The binder covers a surface built mostly of β-strands on a DUF3168 domain-containing protein from Sphingobacterium, where aromatic and aliphatic side chains lie among polar and charged ones.

Target sequence: MEVKHELNISEEIISHLRNKEVFKTDDIHFSSGSKQRPSKYKLILANVLFAMKDDITSNVNGYINVNVQDNDKVWIEYISELIALYLDEVVIGGYQFEYTSEHLFKVSENLYFKNLKFKFASL

Starting design, a helical minibinder of 63 residues: MIALTKEQEEELEEAYKNGQNMPDTVSDVVDKVVKDLEDSSLDDFLEAWDVVVDFGYEVFLNN

This is the structural model for those sequences.
């Protein structure tokens, strides 16, 4: 498994989302390829969680996080719904993505974090 | 700190031996670990993934 592959997948996801009209605003912050979570509002973070190459087929599959952080749960639910819509069953960068799960967390009094998880597999 | 039970470790090892999809098995085991924690925080959730993923890679790399 190569670090280059993991960074590329996260960057492809972020690039894809940034091209959607609803995400073309200056107040939405995007980050890719890192587990670090700055305490920012309107943050969308993508990072590969687990990736494995099949030795026989050379196919790569795994899971990627797309996380949404803000102080407003209404905004989080709205944005996460759009992210799921845009990424479910989409083909980006030679990989197909499938929305699998979501978990919402209250991190502190004014900070919520929603984890969206996508399975991916090389075509 | 989060630690896998022997049963959870064996589930990952069996999945590898049986040729099952390891990322899917990792995800399933994470769900079980998180469920056992009840009222898990974000930090617990992220740690559960790290612990299970690290063991999954260990199984893969050692076989």
């Amino acid at each position: 498994m190569e670090v280059k592959h993991e960074l590329n997948i996260s960057e492809e996801i972020i690039s894809h989302l940034r091209n959607k009209e609803v995400f073309k605003t200056d107040d939405i912050h995007f980050s890719s390829g890192s587990k670090q979570r700055p305490s920012k509002y309107k943050l969308i973070l993508a990072n590969v969680l687990f990736a494995m190459k099949d030795d026989i087929t050379s196919n790569v599959n795994g899971y990627i996080n797309v996380n949404v952080q803000d102080n407003d749960k209404v905004w989080i639910e709205y944005i996460s719904e759009l992210i799921a819509l845009y990424l479910d069953e989409v083909v980006i960068g030679g990989y197909q993505f499938e929305y699998t799960s979501e978990h919402l967390f209250k991190v502190s009094e004014n900070l919520y974090f929603k984890n969206l998880k996508f399975k991916f597999a090389s075509l | 700190m989060i630690a896998l039970t022997k049963e959870q470790e064996e589930e990952l090892e069996e999945a590898y031996k049986n040729g099952q999809n390891m990322p899917d098995t990792v995800s399933d085991v994470v769900d079980k670990v998180v469920k056992d924690l009840e009222d898990s925080s974000l930090d617990d959730f992220l740690e559960a993934w790290d612990v299970v993923v690290d063991f999954g890679y260990e199984v893969f790399l050692n076989n």

Nothing here is measured: the structures are predictions, and every binding outcome is inferred from them. Each trial mutates the binder and is compared with the running best, initially the starting design.

Q: Binder Trp49, in helix 3, rests against target Leu49. What would you expect W49Q to do to binding strength, if anything?

A: It is predicted to strengthen it greatly, and W49Q is carried forward. Gln49 keeps the contact and adds a hydrogen bond to target Asn65. The likely benefit is relief from a bulky ring at a partly polar site, with or without help from that bond.

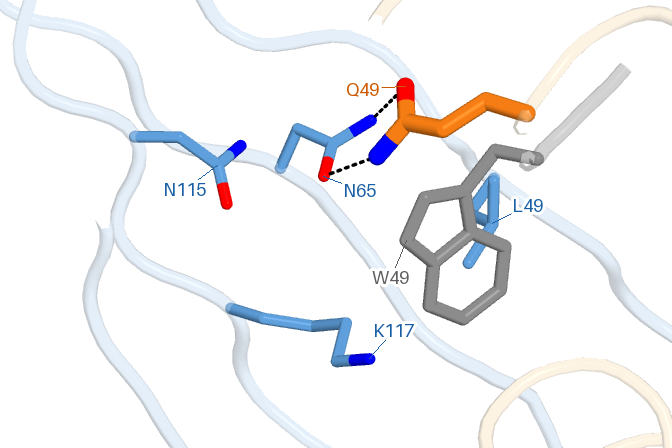
W49Q beside target Leu49, Asn65, Asn115 and Lys117, with the old side chain gray, the new one orange and target residues blue. Only one of the repeated predictions is pictured each time, with dashes for its possible hydrogen bonds; the text follows the consensus of the predictions, so the two can differ.

Q: Binder Phe60, late in helix 3, touches target Met1 and Met52. Will the target be bound less tightly after F60I?

A: No, more tightly by prediction, so F60I joins the running best. Ile60 lies against target Phe50 and Met52, and its branched shape may fit this hydrophobic patch better than a flat ring.

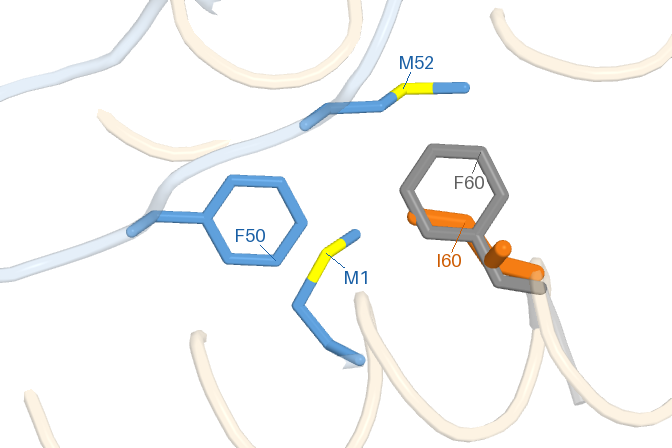
F60I with target Met1, Phe50 and Met52.

Q: Binder Gly56, in helix 3, only grazes target Phe50. Does G56A do anything to binding at all?

A: Not really; it is predicted to be neutral and is not kept. The new methyl group meets target Phe50, but binder Tyr57 loses its hydrogen bond to the backbone of target Ala51, possibly cancelling any gain.

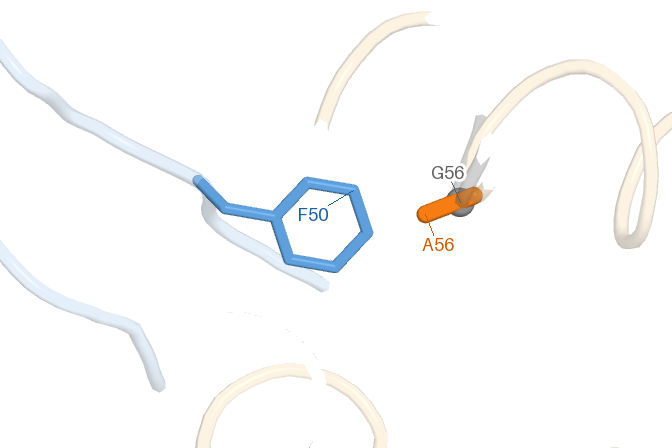
G56A with target Phe50.

Q: Binder Asn21, in a loop, hydrogen-bonds to target Asn61, and binder Val26, in helix 2, touches target Phe50. In helix 3, Leu42 contacts target Arg37, Phe105, Val107 and Phe113, while Leu46 brushes that arginine. Is N21D + V26E + L42F + L46F predicted to strengthen or weaken binding?

A: To weaken it greatly, and the set is dropped. The binder cannot be placed reliably, so its new contacts are unknown. Added charge or bulk could be responsible, but no single mutation can be blamed.

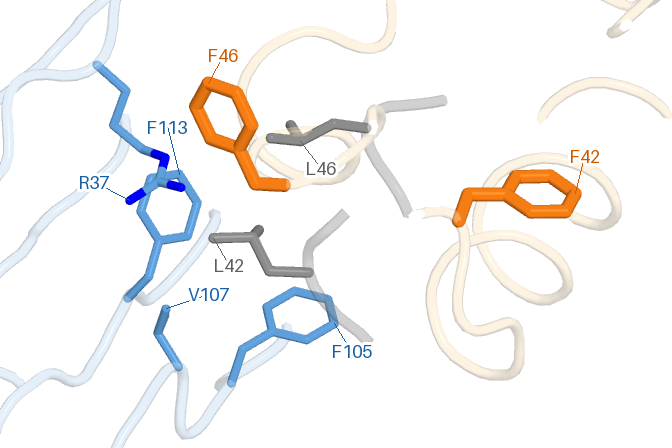
L46F and L42F overlaid on the earlier pose, with target Arg37, Phe105, Val107 and Phe113.

Q: Binder Val26, Val53 and Tyr57 all touch target Phe50. Of the helix 3 pair, Val53 also meets target Leu49, and Tyr57 hydrogen-bonds to target Glu6 and the Ala51 backbone. Binder Val34, in helix 2, skims target His103. Suppose V26K + V34W + V53I + Y57M is swapped in. Would that be an upgrade?

A: No, a large predicted downgrade, and the running best stands. No dependable pose emerges, so contacts cannot explain the loss or divide it among the mutations.

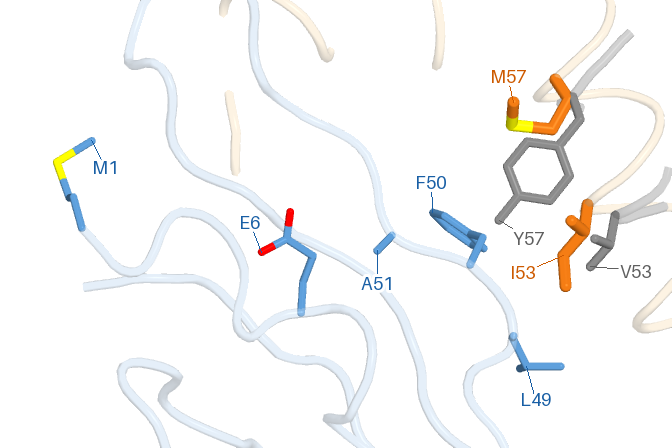
Y57M and V53I with target Met1, Glu6, Leu49, Phe50 and Ala51.

Q: The binder's loop residue Asn21 hydrogen-bonds to target Asn61. What would you expect from N21L alone?

A: Weaker predicted binding, so it is set aside. Leu21 hardly reaches target Asn61, and its hydrocarbon side chain cannot form a hydrogen bond, which probably accounts for the cost.

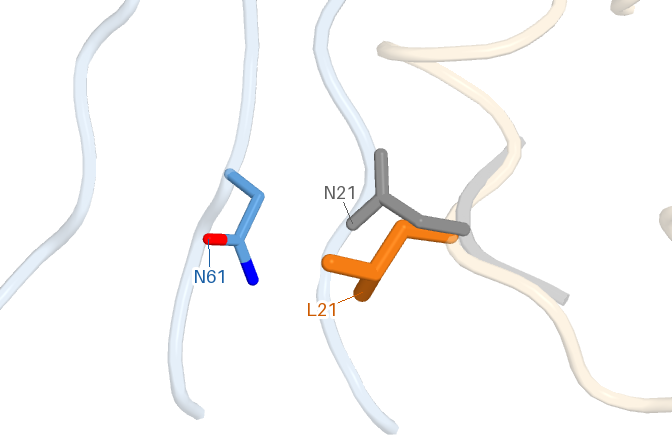
N21L with target Asn61.

Q: Binder Asp39 sits in a loop without lasting target contact. Will the target be held less tightly after D39I?

A: No, about equally tightly in the prediction, and the running best is unchanged. Ile39 settles on target Phe105 and Phe113, and binder Ser27 and Phe45 gain contacts. However, binder Leu42 trades target Arg37, Phe105 and Val107 for Asn67, so gains and losses may balance.

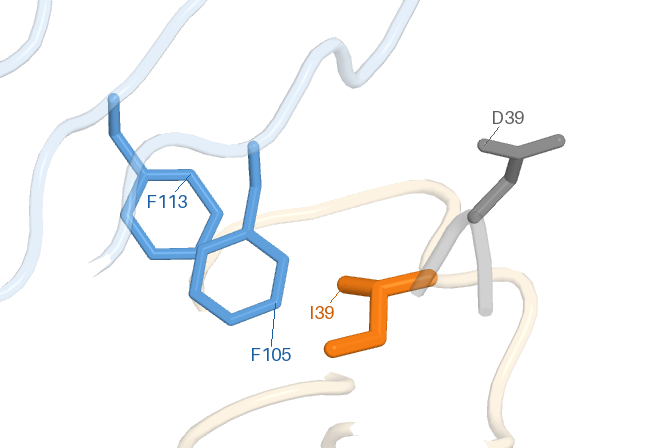
D39I with target Phe105 and Phe113, the old binder overlaid on the new pose.

Q: Binder Pro23, in helix 2, nestles among target Phe50, Met52, Asn61, Gly62 and Tyr63. Does P23Q affect binding at all?

A: Yes, it is predicted to weaken it, and proline stays. Gln23 keeps those neighbours except target Met52, while binder Asn21 loses its hydrogen bond. The compact, rigid proline probably both fills this spot and positions the adjoining loop.

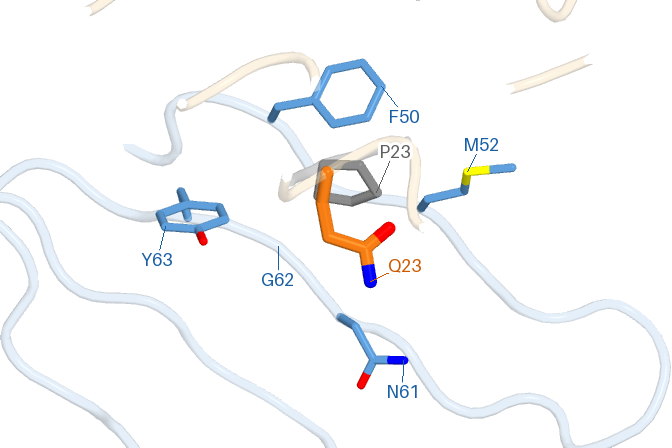
P23Q with target Phe50, Met52, Asn61, Gly62 and Tyr63.

Q: Binder Asp39 and Leu61, the latter in helix 3, lack steady target partners. Binder Gly56 grazes target Phe50, while Tyr57 leans on that ring and bonds to target Glu6 and the Ala51 backbone. Is D39I + G56A + Y57E + L61K predicted to strengthen or weaken binding?

A: To strengthen it, and all four are carried forward. Ile39 brushes target Phe105, Ala56 meets target Phe50, Lys61 finds no steady partner, and Glu57 sits near the like charge of target Glu2.

The binder shifts, bringing its Asp24, Val26 and Val34 against target Tyr63, Leu49 and Phe105 respectively, while its Leu42 leaves target Phe105 and Val107. Closer seating of helix 2 may outweigh the repulsion. D39I and G56A are each neutral alone and the others are not isolated, so the credit belongs to the combination.

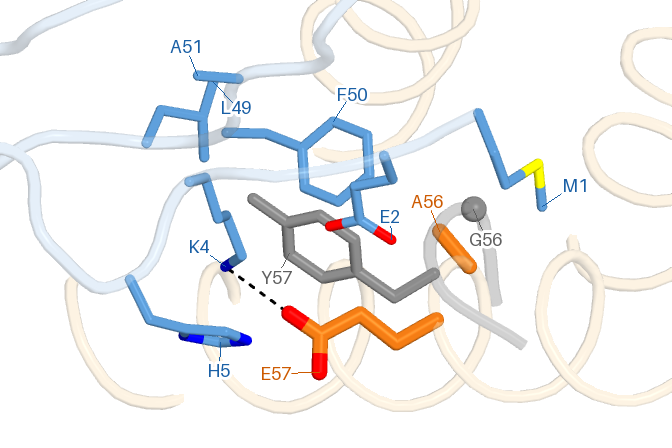
Y57E and G56A with target residues including Glu2, Phe50 and Ala51.

Q: Binder Ser27, in helix 2, touches target Tyr63 and hydrogen-bonds to target Lys117, and binder Leu46 contacts target Ser34 and Leu45. The binder's Lys6, in helix 1, and terminal Asn63 have no regular target contact. Would swapping in K6E + S27N + L46I + N63Q be an upgrade?

A: No, the prediction is more of a wash, and none is kept. Asn27 preserves serine's contacts and adds target Leu49, Ile46 retains only target Leu45, and Glu6 and Gln63 remain unengaged. Binder Ile39 gains target Phe105 and Phe113. The interface substitutions may be too conservative to matter.

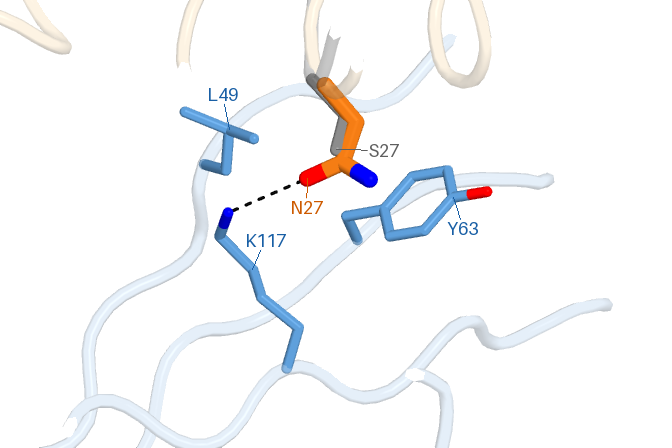
S27N with target Leu49, Tyr63 and Lys117.

Q: Binder Val30, in helix 2, just reaches target Leu49. What, if anything, would you expect V30F to do?

A: Probably nothing: computed binding is about level, and valine stays. Phe30 presses on target Leu49, and binder Leu42, Gln49 and Glu57 gain contacts with target Leu45, the Val48 backbone and His5 respectively. These additions leave the flat result unexplained.

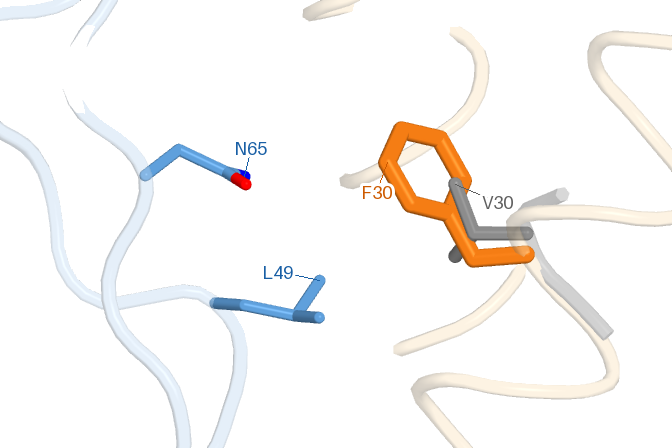
V30F with target Leu49 and Asn65.

Q: Binder Asp24, in helix 2, touches and hydrogen-bonds to target Tyr63 and forms a salt bridge with target Lys119. The binder's loop residue Ser40 skims target Phe105, Lys106, Val107 and Phe113. In helix 3, Phe45 contacts target Phe105, Phe113 and Asn115, and Ala56 meets target Phe50. Will binding be less tight after D24M + S40Y + F45W + A56I?

A: Yes, far less tight by prediction, and the set is discarded. Met24, Tyr40 and Ile56 hold no steady contacts, while Trp45 lies on target His103, Phe105 and Asn115. The pose moves, separating binder Val26 from target Leu49 and breaking the bonds of binder Ser27 and Asp31 to target Lys117. Lost polar pairing and added bulk are both plausible causes.

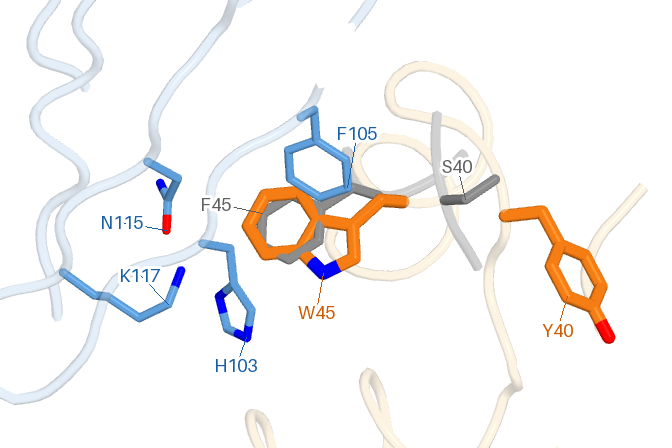
F45W and S40Y with target His103, Phe105, Asn115 and Lys117, the old binder overlaid on the new pose.

Q: Binder Val34 rests on target Phe105. Does V34R do anything to binding?

A: Not really; it is modelled as neutral and is not adopted. Arg34 keeps that contact and also touches and hydrogen-bonds to target His103. The cost of immobilizing a long side chain may offset the new bond.

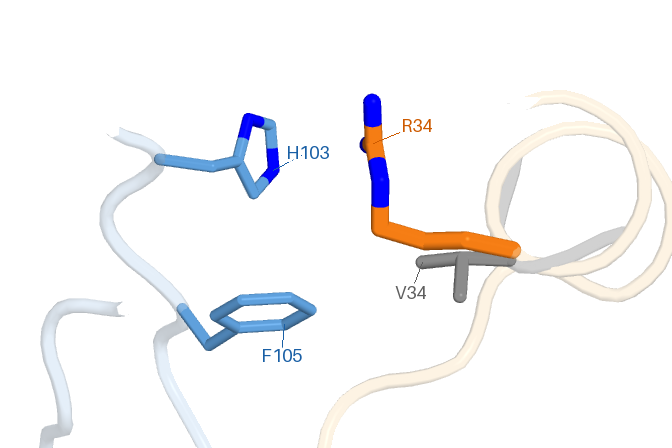
V34R with target His103 and Phe105.

Q: Binder Val26 now sits against target Leu49 and Phe50. Is V26R predicted to strengthen or weaken binding?

A: To weaken it sharply, so the running best stands. Arg26 touches target Phe50 and Met52 but leaves Leu49. Binder Asn21 and Pro23 lose target Asn61, and binder Met22 loses target Met52. A long, charged side chain seems to fit this hydrophobic site poorly and dislodge its neighbours.

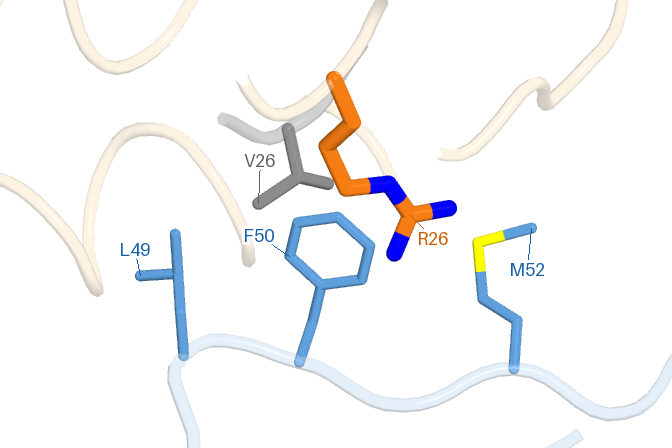
V26R with target Leu49, Phe50 and Met52.

Q: Binder Gln49 touches target Leu49 and hydrogen-bonds to target Asn65. Suppose Q49T is swapped in. Is that an upgrade?

A: No, a predicted wash, and glutamine remains. Thr49 keeps the packing without the bond, while binder Phe45 gains target Asn65 and binder Leu46 loses target Leu45. This suggests that W49Q owes more to removing tryptophan than to making a hydrogen bond.

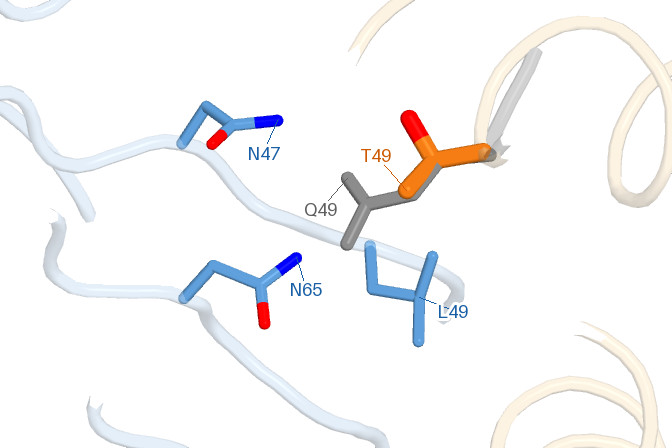
Q49T with target Asn47, Leu49 and Asn65.

Q: With binder Val26 against target Leu49 and Phe50, what would you expect V26M to do?

A: It is predicted to weaken binding and is not kept. Like arginine, Met26 exchanges target Leu49 for Met52, and binder Leu46 also loses target Leu45. Since methionine is hydrophobic, shape appears to matter here as well as polarity.

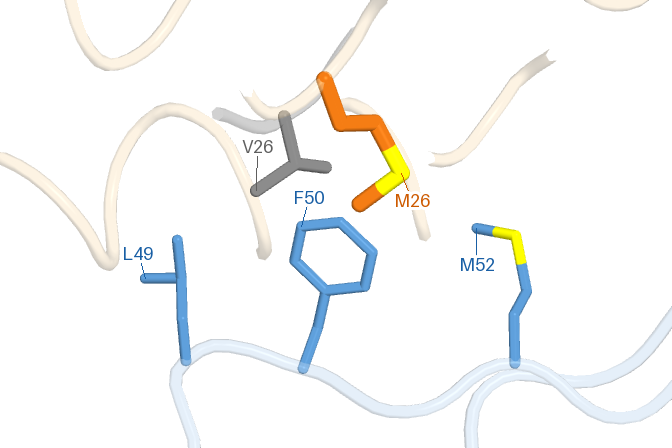
V26M with target Leu49, Phe50 and Met52.

Q: Binder Phe45 lies against target Phe105, Phe113 and Asn115. Will the target be bound less tightly after F45A?

A: No, about as tightly by prediction, and the running best is unchanged. Ala45 only brushes target Phe113, and binder Leu46 loses target Leu45. The ring apparently contributes little, though the contacts do not show why.

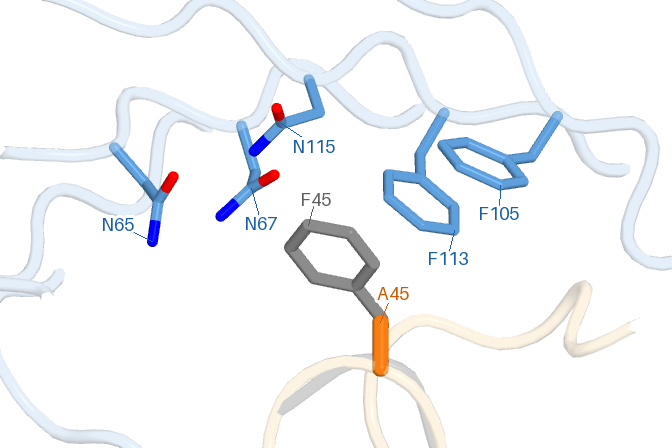
F45A with target Asn65, Asn67, Phe105, Phe113 and Asn115.

Q: Binder Asn21 still hydrogen-bonds to target Asn61. Does N21L do anything to binding in the current running best?

A: Yes, predicted binding weakens, and asparagine stays. Leu21 merely grazes target Met52, while binder Met22, Val26 and Ser27 lose their links to target Met52, Leu49 and Lys117 respectively. A loss in both backgrounds suggests that the loop's hydrogen bond helps seat the binder.

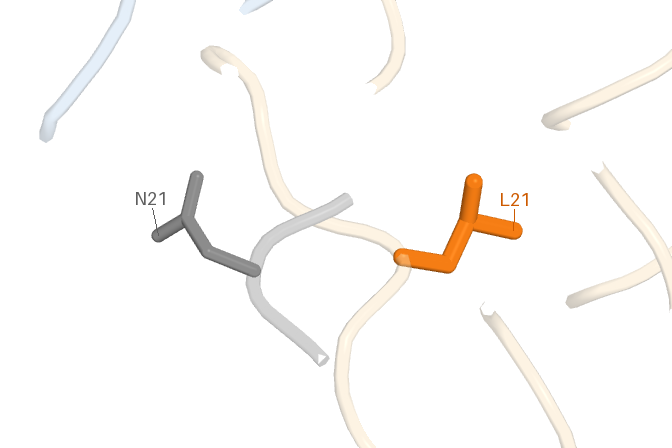
N21L, with the old binder overlaid on the new pose and no target residue near enough to draw.

The best design overall comes from the ninth trial and carries D39I + W49Q + G56A + Y57E + F60I + L61K. It is predicted to bind far better than the start, with a confidently modelled interface.

Its sequence: MIALTKEQEEELEEAYKNGQNMPDTVSDVVDKVVKDLEISSLDDFLEAQDVVVDFAEEVIKNN

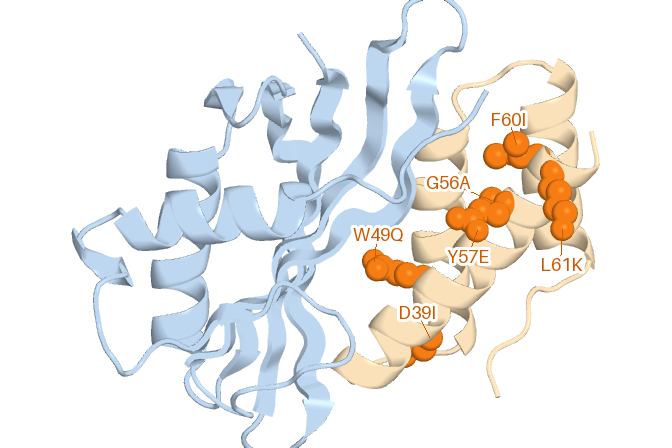
The final complex, with the target pale blue, the binder pale orange and side chains that differ from the start as orange spheres.

The predictions favor compact hydrophobic side chains over target Leu49, Phe50 and Met52: binder Pro23, Val26 and Ile60, with Met22, Val53 and Ala56 alongside. At binder position 49, they prefer a smaller polar residue, glutamine or threonine, to tryptophan.

Around that patch, they favor binder Asn21 as a hydrogen-bond partner for target Asn61. The best design also pairs binder Asp24 with target Tyr63 and Lys119, and binder Ser27 and Asp31 with target Lys117, though no trial isolates these bonds. Near target Phe105 and Phe113, single mutations at binder positions 34, 39 and 45 change predicted binding little.

The binder choices to avoid are leucine at 21, glutamine at 23, tryptophan at 49 and long side chains at 26, especially charged ones. Changing several contact residues at once to bulkier or charged types is also risky, and extra contacts alone do not ensure stronger predicted binding.